Student: The target is DIB1, a eukaryotic spliceosomal protein, with this sequence: MGSLTLQDLPSAWHVDQAILSEDTRIVTLRFGTSTQPSCMTMDNLLSKTAPLVQNFAVIYTVDNTAIKDFNAMYELYDPCTVMFFFRNKHIQVDFGTGNNNKINFEVGEKSELVDIMEAVYRGARKGRAGG

The starting design is a 71-residue minibinder: MTKEEYAKKMIERFKEYMEDQKEFRAEKFIEKNGGKVSPEKLEKYKKKLEKIAKKRLKSFVKDLLKELRKQ

The two are predicted to dock like this:
């Protein structure tokens, strides 16, 4: 099983550029720190997932203890949070448990993450008709 | 395109991006409150989002100008 090293975005500017510049792929952001156990678990899964989804998604990490610009608006109070953006807009994913706009829970397997990201991509393409 | 024209275009894109984020957050706020929220409570939340967006815009413009000086 292959894996890819996740790129850490070093500033709020770089986060905004990643969201604003991607026209065709889901922008996946993991907010937290690389030393937090839940982030370490999620980062391991994301690294293994990245090569499987690279045709339709890009994955970045963001240390939100250093880069605090997003915490209030996105309510990033959990130690590890994954959010998805497509063409400048935050993407909502419904897991059948209500309104899920972010992953702030444990994901058990790489295949589950792939399924989630495929669903995000399909939903984004349907609901994001644009210029 | 001049640096000034480019900066204006990028700032407008960022403003649109912030408007979309504020709208999304306001919609989630209403949903979280069962679709019924007092006009006063909603207005207070929107003012909070506006303050956040203003801060983000100020930082974005600062960084944009810094990047343009590198060119």
């Amino acid at each position: 099983m292959g894996s890819l090293t996740l790129q850490d975005l070093p500033s709020a500017w770089h986060v905004d550029q990643a969201i604003l510049s991607e026209d065709t792929r889901i922008v996946t952001l993991r907010f937290g720190t690389s030393t937090q156990p839940s982030c370490m678990t999620m980062d391991n899964l994301l690294s293994k997932t990245a090569p499987l989804v690279q045709n339709f998604a890009v994955i970045y990490t963001v240390d939100n203890t250093a880069i605090k610009d997003f915490n209030a608006m996105y309510e990033l109070y959990d130690p590890c949070t994954v959010m998805f953006f497509f063409r400048n807009k935050h993407i909502q994913v419904d897991f059948g448990t209500g309104n899920n706009n972010k992953i702030n829970f444990e994901v058990g397997e790489k295949s589950e993450l792939v399924d989630i990201m495929e669903a995000v991509y399909r939903g984004a393409r349907k609901g994001r008709a644009g210029g | 395109m001049t640096k000034e024209e480019y900066a204006k275009k990028m700032i407008e894109r960022f403003k649109e991006y912030m408007e979309d984020q504020k709208e999304f957050r306001a919609e989630k706020f209403i949903e979280k409150n069962g679709g019924k929220v007092s006009p006063e409570k909603l207005e207070k939340y929107k003012k909070k989002l506006e303050k956040i967006a203003k801060k983000r815009l100020k930082s974005f413009v600062k960084d944009l100008l810094k990047e343009l000086r590198k060119q």

Where does it sit?

Tutor: Its two helices cover the target's helical residues W13, D16, L20, M73 and Y74, and loop residues including E75, K89, H90 and Q92. All structures and outcomes here are computed, so every verdict on binding is a prediction from a modelled interface.

Student: The first trial makes K32M and R56S. Binder K32 forms a salt bridge with target E75, while R56 pairs with target D16 and rests against D69 and F70. What happens?

Tutor: The modelled interface deteriorates sharply, leaving no reliable pose. Neither new side chain is charged, so losing both salt bridges is the likely cause.

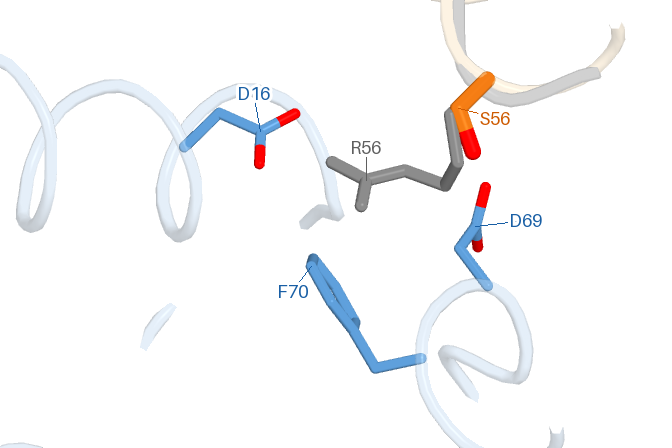
R56S overlaid on the parent's pose near target D16, D69 and F70, with the old side chain gray, the new orange and target residues blue. Dashes in these pictures mark polar contacts in a single prediction; the text counts only contacts that most of the models share.

Student: What about R56M with E67M, whose glutamate lies against target W13?

Tutor: That is a poorer predicted binder. The pose shifts, the methionines only graze target E75 and D69 respectively, and binder R13 loses its hydrogen bond to the backbone of target L20. Methionine offers length but no charge for D16, which may matter.

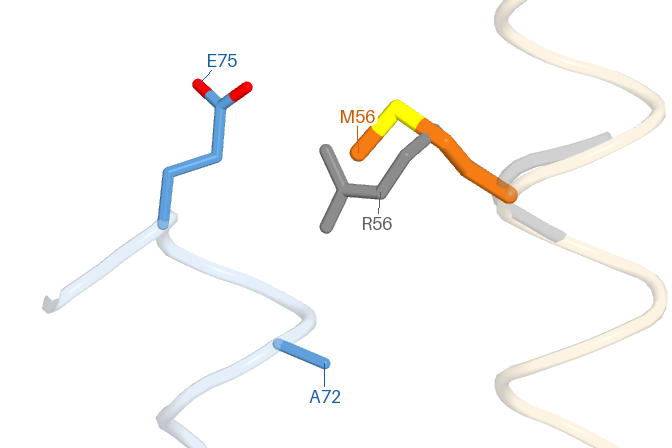
R56M near target A72 and E75, with the old binder overlaid on the new pose.

Student: Next come F24N, R25L, K32H and L49R. Binder F24 covers target H90, Q92 and N101, R25 contacts M73, K32 pairs with E75, and L49 brushes M73.

Tutor: The modelled interface deteriorates. R49 gains a salt bridge to target E75 and backbone hydrogen bonds to A72 and M73, but N24 and L25 make only glancing contact and H32 nothing steady. The pose shifts, and binder D20 loses its salt bridge to target K89. The losses apparently outweigh the gains.

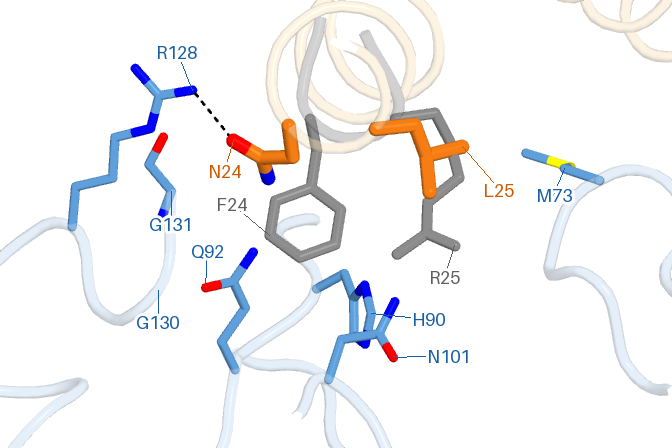
F24N and R25L near target M73, H90, Q92 and N101.

Student: And K32H with E31N, whose glutamate has no steady target contact?

Tutor: Predicted binding is essentially unchanged, so the parent stays. N31 makes no lasting contact either, and H32 trades the salt bridge for a light touch on target G98 and N101. That bridge seems dispensable here.

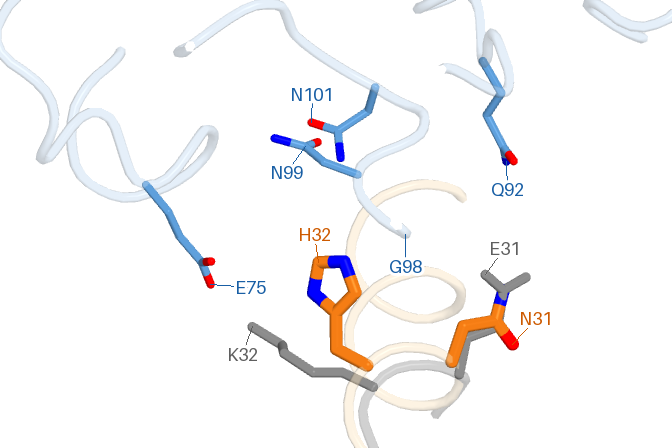
K32H and E31N near target E75, Q92, G98 and N101.

Student: Suppose R25E and R56M replace the arginines facing target M73 and D16.

Tutor: This is expected to be a much weaker binder. It adopts a different pose, with E25 against target L4 and T5, and M56 against S3 and L4. Losing two positive charges and adding a negative one probably suits the original, acidic patch badly.

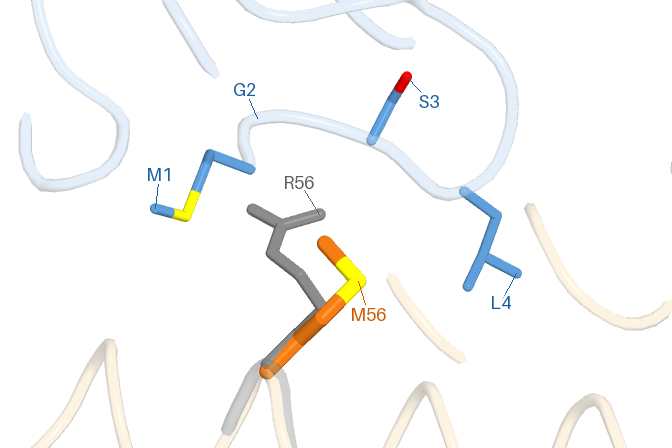
R56M near target S3 and L4, with the old binder overlaid on the new pose.

Student: How about D20E, R25L, L49F and F60I? Binder D20 pairs with target K89, R25 and L49 meet M73, and F60 lies against W13 and L20.

Tutor: The modelled interface deteriorates severely, and no dependable pose emerges. Isoleucine may cover that hydrophobic patch less well than a ring, but any of the four could contribute.

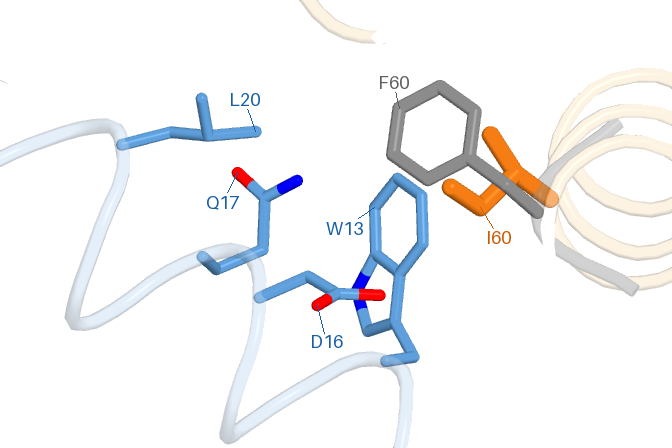
F60I overlaid on the parent's pose near target W13, D16, Q17 and L20.

Student: E31K and K48L replace two residues without steady target contacts. Does that matter?

Tutor: Yes, the variant is a poorer predicted binder. Neither new residue holds onto the target, so the contacts offer no explanation.

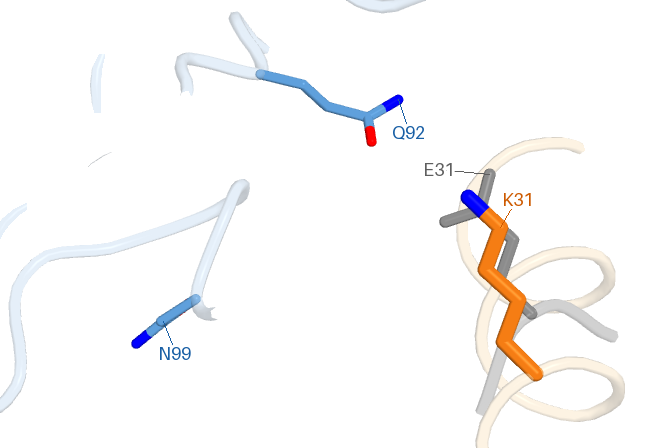
E31K near target Q92 and N99.

Student: Then R13K and Q21K? Binder R13 hydrogen-bonds to the backbone of target L20, and Q21 to target Y74.

Tutor: Expect a weaker binder. K13 keeps its bond and reaches target N88, while K21 lies against M73 and Y74 without a hydrogen bond. A charge may be unwelcome beside those largely hydrophobic side chains.

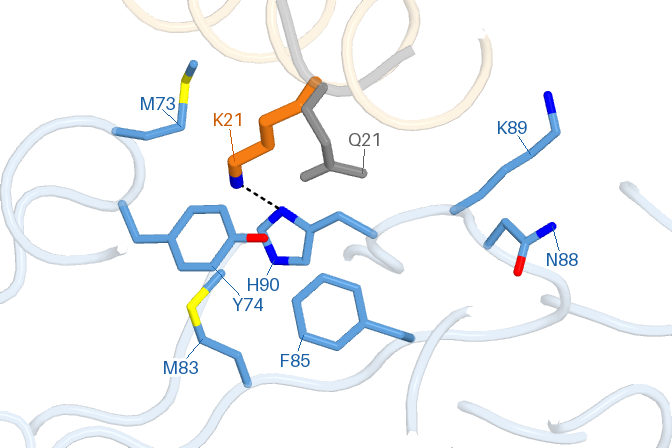
Q21K near target M73, Y74, F85 and H90.

Student: What of D20N and F60Y, at the salt bridge to target K89 and the ring against W13 and L20?

Tutor: The modelled interface improves, making this the new parent. N20 still touches target K89 and hydrogen-bonds to the backbone of N88. Y60 keeps the ring contacts, adds target D16 and hydrogen-bonds to Q17. Either new bond could account for the gain.

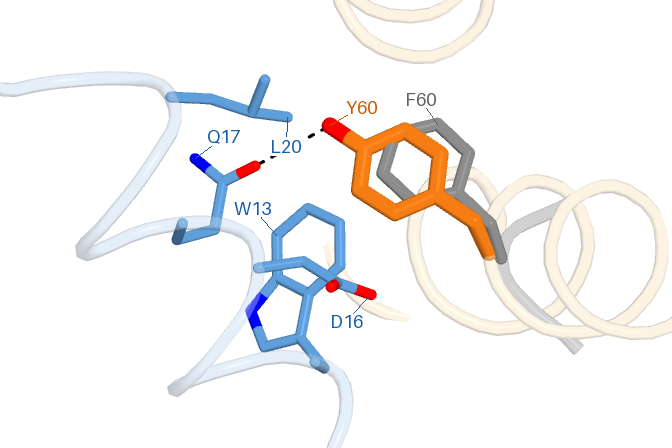
F60Y near target W13, D16, Q17 and L20.

Student: Now R13K comes with K54Q. In this parent, R13 contacts target L20 and pairs with D23, while K54 has no steady partner.

Tutor: The modelled interface holds about level, and the parent is kept. K13 loses the salt bridge but retains the backbone bond and touches target N88; Q54 finds no partner. Lysine seems tolerated, hinting that Q21K is the costlier replacement in the earlier pair.

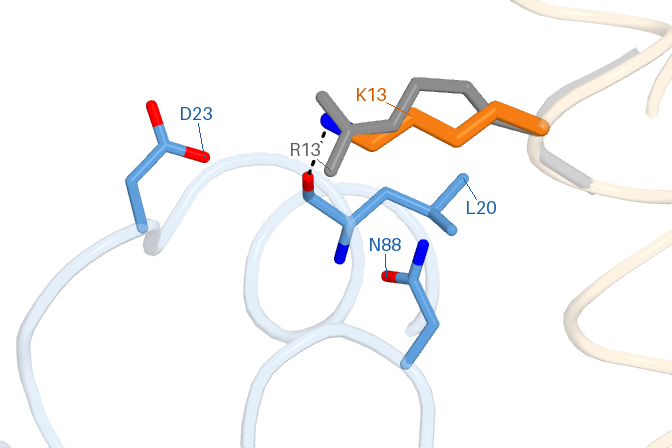
R13K near target L20, D23 and N88.

Student: And F24L with Y60G? One ring covers target H90, Q92 and N101, the other W13, D16, Q17 and L20.

Tutor: A far poorer predicted binder results, with no trustworthy pose. Glycine removes the whole side chain and tends to destabilize helices, making it the likelier cause.

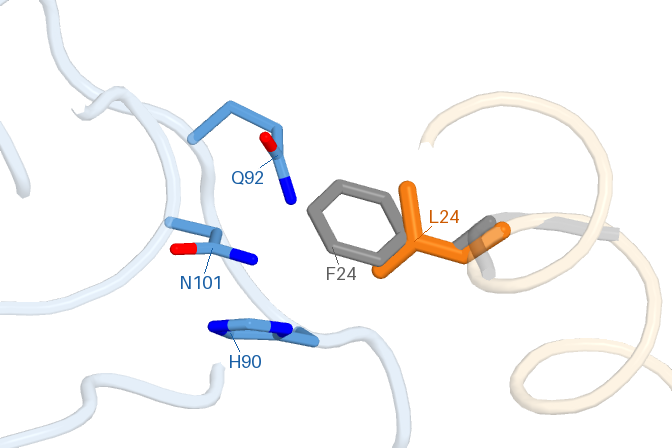
F24L near target H90, Q92 and N101.

Student: Take Y17A and R56Q. Binder Y17 contacts target I19, L20 and N88 and hydrogen-bonds to Y74, while R56 pairs with D16.

Tutor: The modelled interface deteriorates and the binder sits differently. A17 meets target M73 and Y74, and Q56 just skims A72. The ring and the charge probably help fix the original placement.

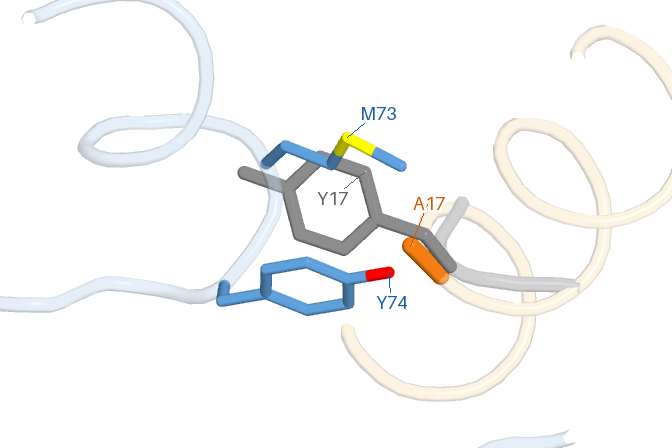
Y17A near target M73 and Y74, with the old binder overlaid on the new pose.

Student: What do F24V, A26T, K28Q and K32R do? Binder F24 covers target H90, Q92 and N101, A26 has no steady contact, K28 touches Q92, and K32 pairs with E75.

Tutor: Together they give a better predicted binder, which becomes the parent. V24 retains target H90 and Q92, Q28 hydrogen-bonds to Q92 and touches N101, R32 keeps the salt bridge, and T26 has no partner. Binder N20 switches its backbone bond from target N88 to H90, and binder R25 bonds to N101. Perhaps the smaller valine lets its neighbours settle against these loops.

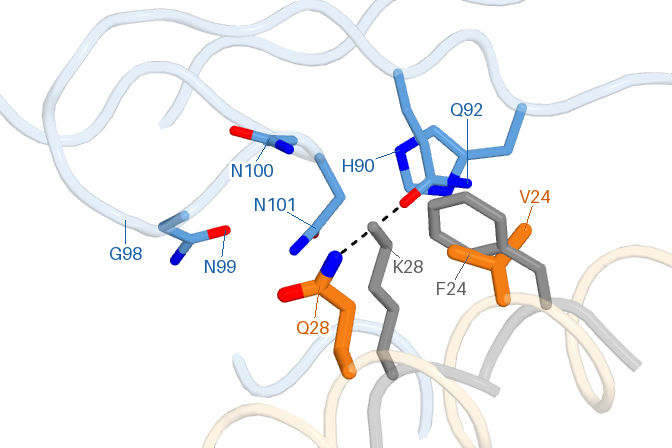
F24V and K28Q near target H90, Q92 and N101.

Student: What if V24F and Y60F restore both phenylalanines? V24 touches target H90 and Q92, and Y60 bonds to Q17.

Tutor: The variant is expected to be a weaker binder. F24 regains target N101, but F60 cannot bond to Q17, and binder N20 and Q21 lose their contacts with target H90. This supports valine and tyrosine as a pair, without separating their contributions.

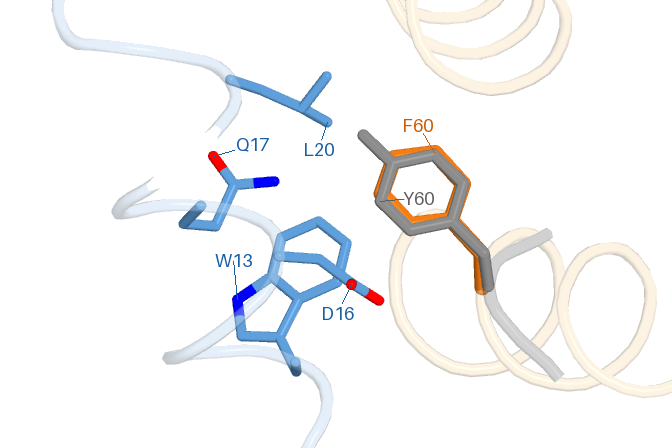
Y60F near target W13, D16, Q17 and L20.

Student: And Q21A with R25Q? Binder Q21 touches target M73, Y74 and H90. R25 bonds to N101 and the M73 backbone, and pairs with E75, close to target K102.

Tutor: The modelled interface improves, and both replacements carry forward. A21 touches only target M73. Q25 keeps both hydrogen bonds and contacts Y74, while binder Y17 switches its bond from target Y74 to D16. Relieving repulsion from K102 may outweigh the lost salt bridge, though alanine could also help.

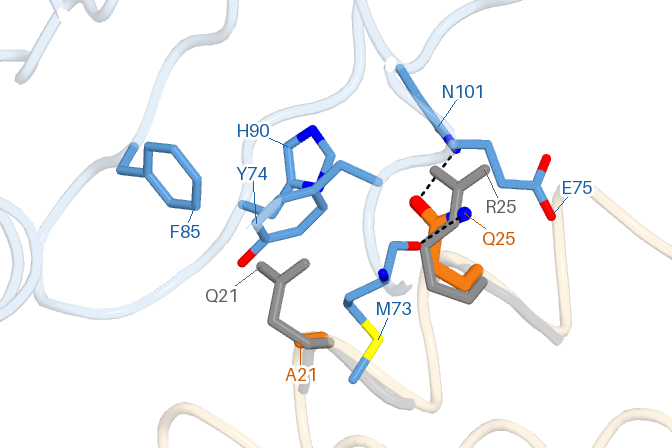
R25Q and Q21A near target M73, Y74, E75 and N101.

Student: What about V24A, E27D, S59A and Y60E? V24 contacts target H90 and Q92, E27 grazes Q92, S59 grazes D69, and Y60 covers W13, D16, Q17 and L20.

Tutor: This is a much poorer predicted binder, lacking any convincing pose. Exchanging a ring for a negative charge beside target D16 is a plausible cause, among four simultaneous changes.

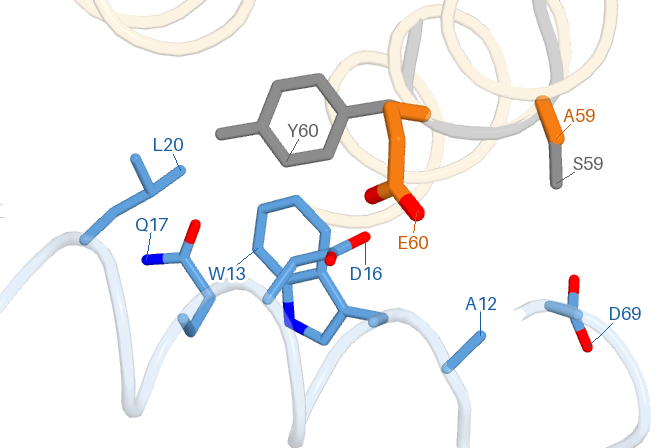
Y60E and S59A overlaid on the parent's pose near target W13, D16, L20 and D69.

Student: Which design comes out best?

Tutor: The one carrying D20N, Q21A, F24V, R25Q, A26T, K28Q, K32R and F60Y, a far better predicted binder than the start: MTKEEYAKKMIERFKEYMENAKEVQTEQFIERNGGKVSPEKLEKYKKKLEKIAKKRLKSYVKDLLKELRKQ

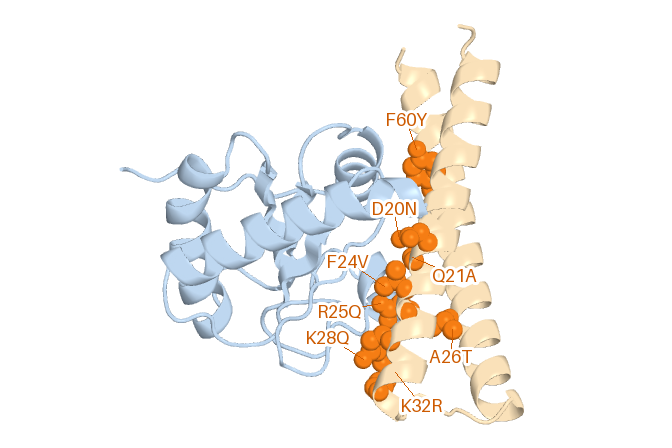
The final complex, with the target pale blue, the binder pale orange and side chains differing from the start as orange spheres.

Student: So what does this target want?

Tutor: The predictions favor binder Y60 against target W13 and L20, with its hydroxyl reaching Q17, binder Y17 against I19 and L20, and binder R56 paired with D16. Toward target M73, H90, Q92 and N101, they favor small side chains at binder positions 21 and 24 and neutral amides at 20, 25 and 28. Positions 13 and 32 tolerate some variation.

They disfavor losing the ring at 17 or 60, removing the charge at 56, and placing lysine at 21 or glutamate at 25. Every trial combines replacements, so each single-position preference remains an inference.